Designing a minibinder against a DUF1311 domain-containing protein

The surface this binder covers is a helical face of a DUF1311 domain-containing protein from Betaproteobacteria. It combines a patch of alanine and leucine with several tyrosines, a pair of neighbouring glutamates and scattered arginines.

Target sequence: MQACHDKADTQYDMNRCAGQDYELAERALNQVYRAVLARHAEDALLVQKLRAAQAAWLRWRAAELAALYPEHDKRFAYGSVYPMCQAAVQAGLMRERTAQLRRWLDGVKEGDVCSGSLPLKP

Starting binder, 78 residues: GFKESSDEIEILIEEAPDKDDPEFEKATVETIENILDSFGDDPEKIDEKFKAFEAAVEKTGNPYLKEVYKKKKKEFEQ

The two are predicted to dock like this:
Amino acid sequence: MQACHDKADTQYDMNRCAGQDYELAERALNQVYRAVLARHAEDALLVQKLRAAQAAWLRWRAAELAALYPEHDKRFAYGSVYPMCQAAVQAGLMRERTAQLRRWLDGVKEGDVCSGSLPLKP
Amino acid sequence: GFKESSDEIEILIEEAPDKDDPEFEKATVETIENILDSFGDDPEKIDEKFKAFEAAVEKTGNPYLKEVYKKKKKEFEQ
């Protein structure tokens, strides 16, 4: 929540808070990803494609960050906020991906004719 | 146990090509750099991330990532 930021006095403190939020988002993403693979473990083709999609998403995330922060010397170009800002962007992207992957666990409502192989809600 | 951040590197390694792929190499390096930048003001976290990176390299045995690990660790220790 905001507890870390409420106590942060310096940019150093705020950078560390952003790192903590990154770890929370990463933990949530890793947990849902592993749960999706386990839930669908008997479908080898789907698992293969889901693994490939996750690796591609990680490559895309790196490219997205490169477009947002193209300059090589990050601290010179973007200042002392850079570690905090780029970590926050990554955490946001991870939360979006977590929501996308959760559909493979929760399922989608019947009647969505474009859901492909996504499971249906019970 | 081991650190959750290693899962990002492990996932990339699991889909690593059998031969050199410049786009895979670039994305993997950029991913590692962005992770390290997220914790660069925290020496204990940086050491933790390097240990996670090393464990992922050993688990998969990917020779390209072994070279990347050695290079990044040397750069960071300077």

All structures and outcomes here are computed predictions, with no experiment to confirm them. Each variant is made from the current lead, meaning the best design so far, and compared with it. Replacements are always in the binder, and target residues are identified as such.

1. L12R, in helix 1, is predicted to diminish binding sharply. The leucine rests against target A55 and L58, whereas the arginine variant cannot be placed reliably on the target. A likely reason is that a long, charged side chain suits neither this nonpolar patch nor the nearby target R59. The starting design remains the current lead.

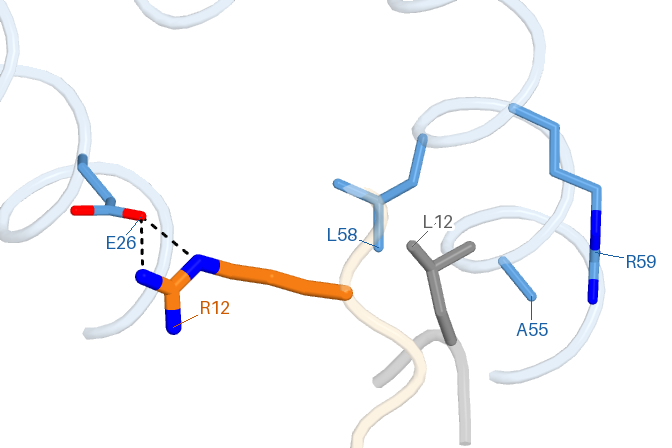
L12R, with the old side chain in gray, the new one in orange, and target E26, A55, L58 and R59 in blue. The close-ups each come from a single predicted structure, whose polar contacts are dashed; the discussion ignores those that don't recur across predictions.

2. With A27D in helix 2, the modelled interaction gets stronger. Alanine and aspartate both lie against target R59, and although no salt bridge forms in this model, a negative charge beside arginine is plausibly favorable. Elsewhere, binder L12 gains contact with target R59, and binder N34 with target L65. This becomes the current lead.

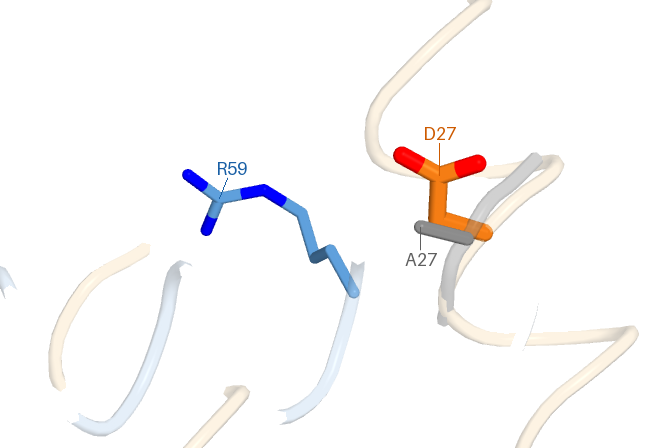
A27D beside target R59.

3. Combining E8S in helix 1 with K26E and L36V in helix 2 makes the modelled interaction much weaker. Binder E8 forms a hydrogen bond to target Y22 and a salt bridge to target R61, which the shorter serine exchanges for a hydrogen bond to target E26. That looks costly, but the other replacements, despite having no lasting target contact, could affect the binder's fold. None is kept.

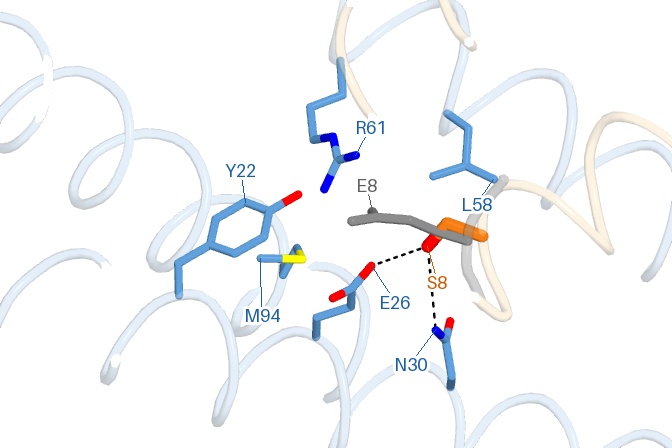
E8S among target Y22, E26, L58 and R61.

4. S38A, K49R and K72L, in helices 2, 3 and 4 respectively, are together predicted to boost binding. Position 38 gives up hydrogen bonds to target Q86 and Q90, stays against target Y22 and gains target A87. The broad charged group of R49 pairs with target E23 and E26, where the lysine reaches only E26. Position 72 stays out of the interface. The credit cannot be divided, and all three pass into the current lead.

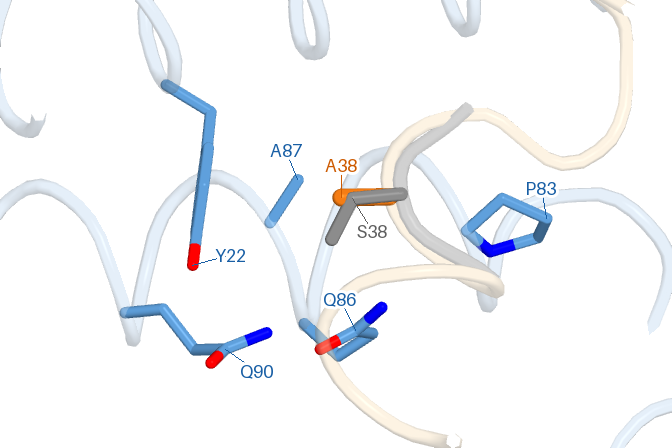
S38A with target Y22, Q86, A87 and Q90.

5. D37N, in helix 2, is predicted to diminish binding. Either side chain leans on target Y82, so the contacts do not explain the drop. Since the shapes are so similar, the missing negative charge may be responsible. D37 stays.

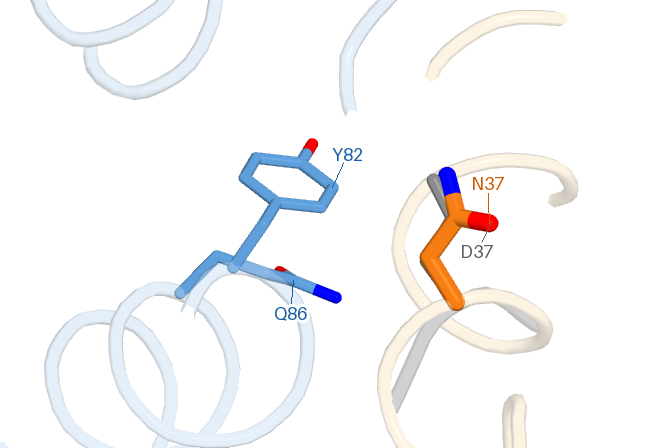
D37N near target Y82 and Q86.

6. The modelled interaction gets weaker with E8M in helix 1. Methionine touches target E26, L29, N30 and L58 and removes a negative charge from beside target E26, but it loses the bonds to target Y22 and R61. Serine loses the same bonds in variant 3, suggesting that they outweigh the nearby repulsion. The current lead keeps its glutamate.

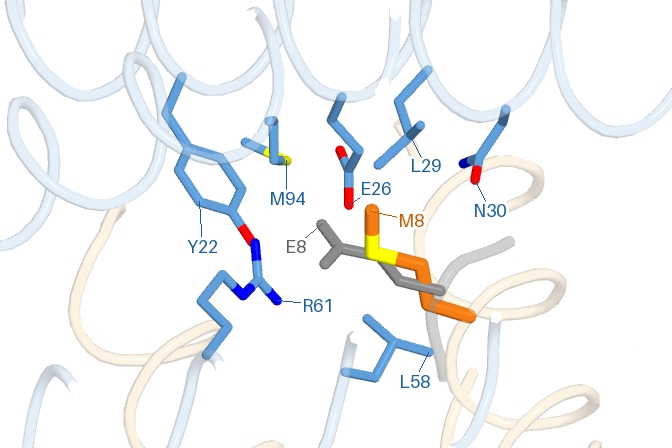
E8M surrounded by target Y22, E26, L29, N30, L58 and R61.

7. F39Y, near the end of helix 2, is predicted to diminish binding greatly. Phenylalanine lies across target G19, Y22 and E23. Tyrosine adds a hydrogen bond to target E26 but leaves target G19, and binder R49 loses its salt bridge to target E23. The hydroxyl may shift the ring out of a close fit over the glycine, and the variant is dropped.

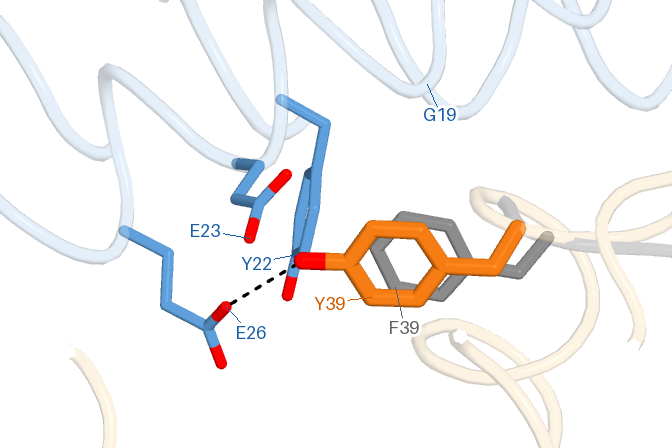
F39Y against target G19, Y22, E23 and E26.

8. E23I, in the binder's helix 2, leaves the modelled interaction far weaker. The original glutamate only grazes target R59, yet the variant has no dependable bound arrangement. So faint a contact hardly explains this, although losing negative charge near an arginine could contribute. The replacement is discarded.

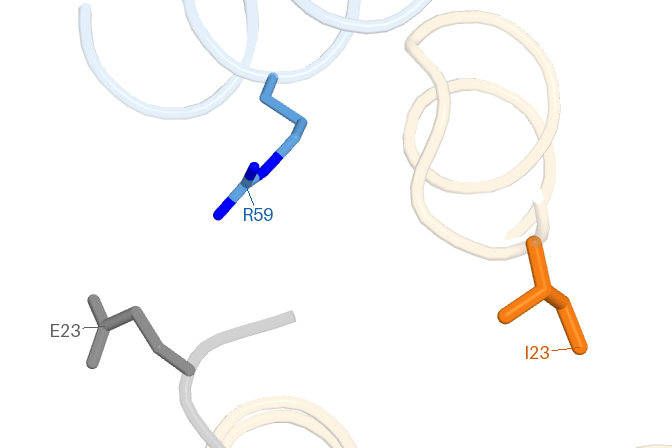
E23I near target R59, with the variant laid onto the earlier design's pose.

9. With E54K in helix 3, predicted binding is essentially unchanged. Neither side chain engages the target consistently, which probably explains why reversing the charge is tolerated. The current lead retains E54.

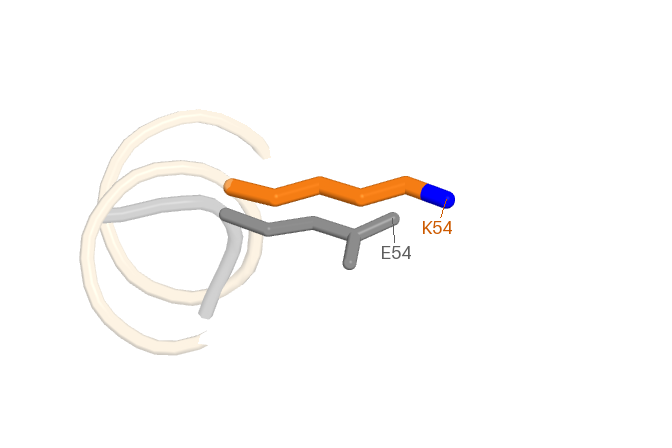
E54K, with no target residue close enough to draw.

10. F39N, in helix 2, makes the modelled interaction weaker. The small, polar asparagine merely brushes target E23 and gives up the ring's contacts with target G19 and Y22. Binder R49 again loses target E23. Taken with the tyrosine result, this suggests a site that prefers a plain, nonpolar ring, and F39 stays.

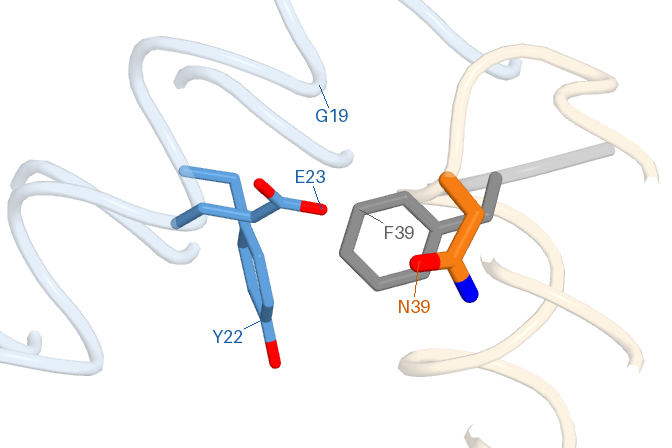
F39N with target G19, Y22 and E23.

11. E15M, in helix 1, is predicted to boost binding. In the current lead, the glutamate touches target R51 and A55 and forms a salt bridge with that arginine. Methionine instead settles against target A52 and A55. Covering these alanines with a flexible, nonpolar chain seems worth more than the charge pair, perhaps because binder E14 still partners target R51. E15M is carried forward.

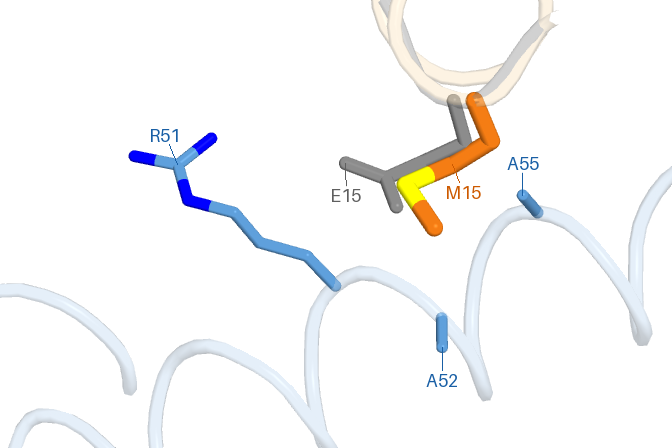
E15M beside target R51, A52 and A55.

12. The modelled interaction gets much weaker when F24M and F39K in helix 2 accompany R49Y in helix 3. Position 24 stays against target R59. K39 takes over the salt bridges to target E23 and E26, while Y49 has no stable partner and the ring at 39 is gone. Binder E8 also loses its bonds to target Y22 and R61. Relocating the charge pairs apparently cannot offset these combined losses, and the set is rejected.

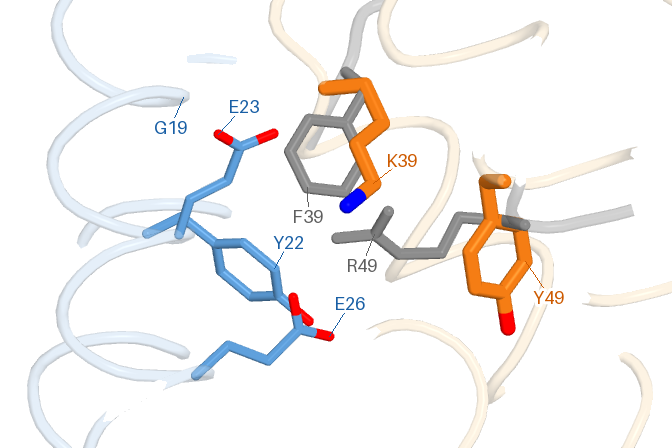
F39K and R49Y with target G19, Y22, E23 and E26.

13. E4H, early in helix 1, is predicted to diminish binding. The glutamate forms a salt bridge with target R27, while histidine, usually neutral, makes no persistent contact. The lost charge pair is a likely cause, though binder L12 and F24 also slip off target R59. E4 is retained.

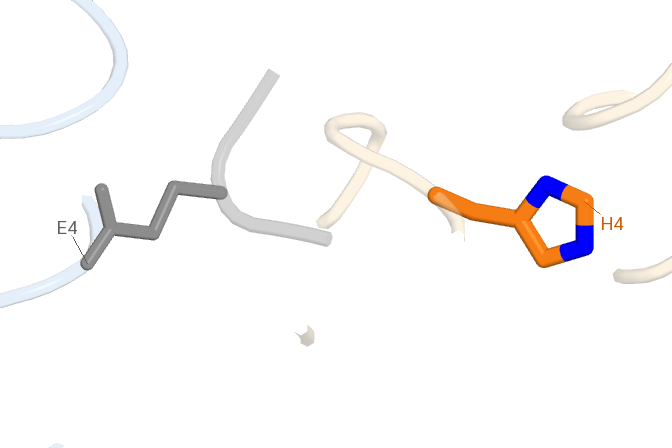
E4H, with the old binder laid onto the new pose and no target residue close enough to draw.

14. F50L, in helix 3, gives a weaker modelled interaction. Neither residue holds a contact with the target, yet binder L12 and F24 lose their packing against target R59, and binder D27 loses its salt bridge to it. The larger phenylalanine may help position the binder's helices from within. It stays in the current lead.

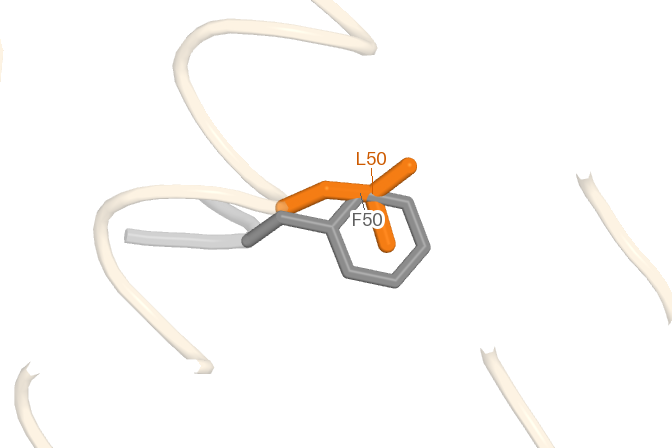
F50L, with no target residue within drawing distance.

15. D27Y, D37K and A38V, all in helix 2, are predicted to diminish binding substantially. Y27 touches target R59 and A63 but cannot form the aspartate's salt bridge. K37 trades packing against target Y82 for glancing contacts, including with the like-charged target K74. V38 keeps alanine's partners, target Y22 and A87, but is bulkier and less suited to a helix. Any of these could contribute, and none is adopted.

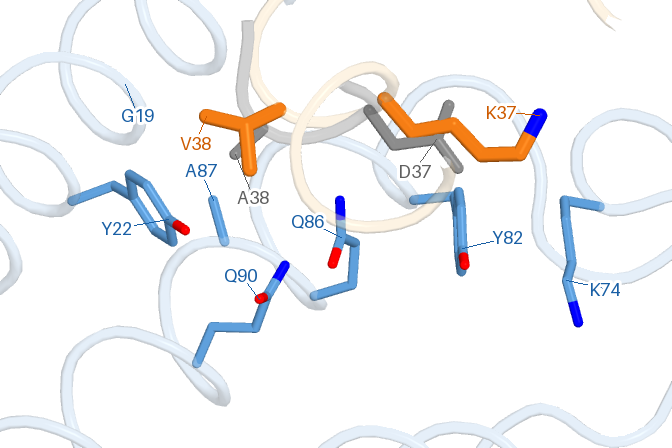
A38V and D37K among target Y22, K74, Y82, Q86 and A87.

16. With F24L in helix 2, D42E in the following loop and R49M in helix 3, the modelled interaction gets far weaker. L24 still touches target R59, and E42 still pairs with target R16, but uncharged M49 loses target E23 and E26. This makes R49M the main suspect, although it is never tested alone. The current lead is unchanged.

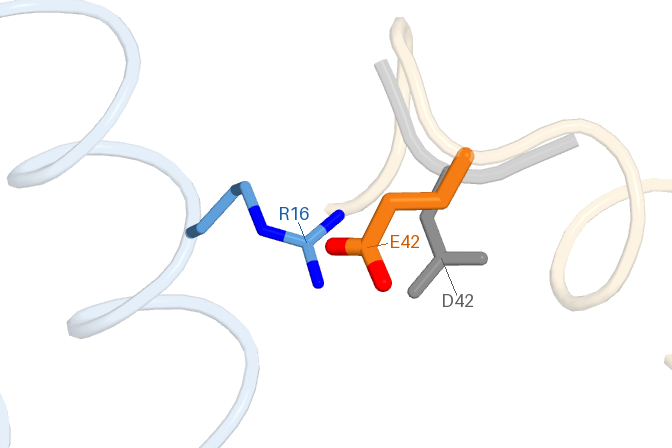
D42E next to target R16.

17. D7E and I11F in helix 1, together with D42L in the loop, are predicted to diminish binding severely. In the current lead, D7 pairs with target R34, D42 pairs with target R16, and I11 nestles among target Y33, Q54, A55 and L58. The variant's placement is too uncertain to show new contacts. Crowding at 11 and lost charge at 42 are plausible but unseparated causes, and the set is dropped.

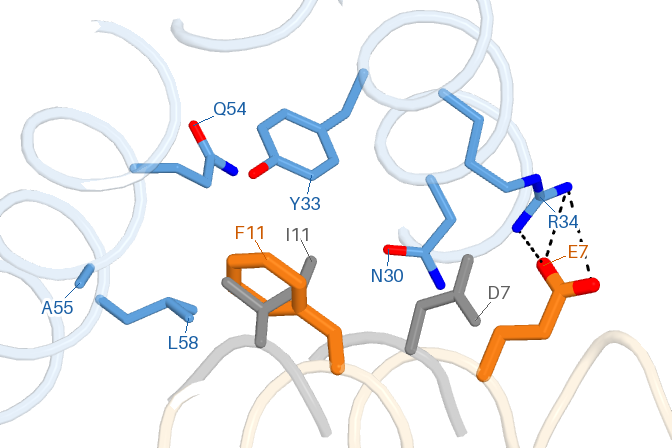
I11F and D7E with target N30, Y33, R34, Q54, A55 and L58.

18. E14D, in helix 1, weakens the modelled interaction. The salt bridge to target R51 survives, but binder F24 leaves target R59 and binder D41 loses a backbone hydrogen bond with target R16. Reaching the same partner with a shorter side chain may pull the binder out of position. E14 is kept.

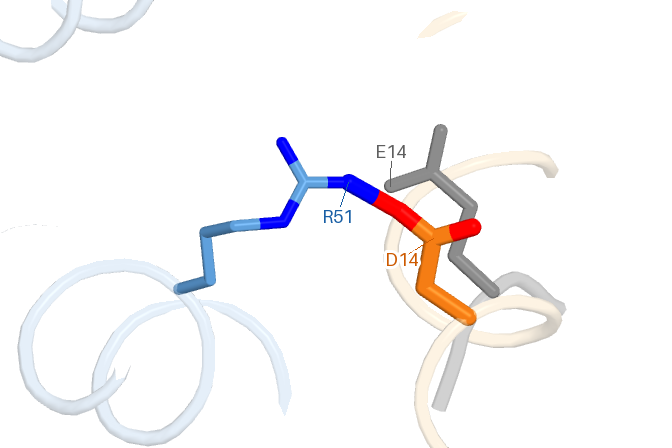
E14D beside target R51.

The best design overall is variant 11, which carries E15M, A27D, S38A, K49R and K72L. Its modelled interaction is far stronger than that of the starting design, and its interface is predicted with confidence.

Final binder: GFKESSDEIEILIEMAPDKDDPEFEKDTVETIENILDAFGDDPEKIDERFKAFEAAVEKTGNPYLKEVYKKLKKEFEQ

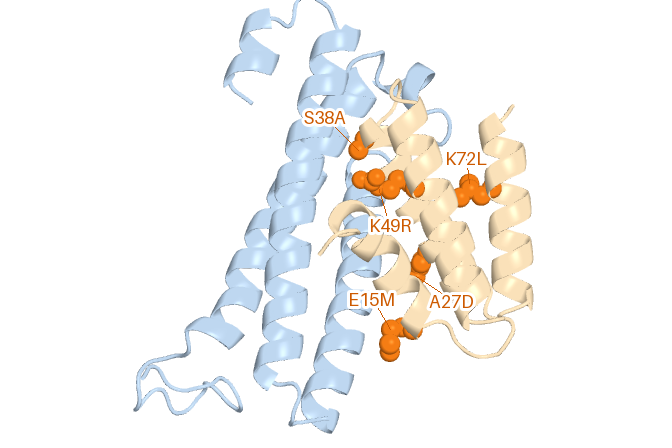
The final complex, with the target in pale blue, the binder in pale orange and the side chains that differ from the start as orange spheres.

For this target, the predictions favor closely fitted nonpolar contacts surrounded by matching charges. On helix 1, that means I11 against target Y33, A55 and L58, L12 beside target R59, and M15 over target A52 and A55. On helix 2, they favor phenylalanine at 39 across target G19 and Y22. A small residue at 38 also appears suitable, though that evidence comes only from combined replacements.

The target's arginines call for acidic partners. Binder E4 meets target R27, D7 meets target R34, E14 meets target R51, D27 meets target R59 and D42 meets target R16, while E8 links target R61 and Y22. Single replacements support the choices at 4, 8, 14 and 27, as well as aspartate at 37, whereas 7 and 42 change only in groups. The acidic target pair E23 and E26 is matched by arginine at binder position 49, also judged only in groups, with help from binder K45.

The predictions argue against arginine at binder position 12, polar groups at 39, and shortening the glutamate at 14. They also favor keeping binder E23 and F50, even though these make little or no direct contact. An added hydrogen bond or salt bridge is no guarantee of stronger predicted binding here, especially when it displaces a well-fitted nonpolar contact.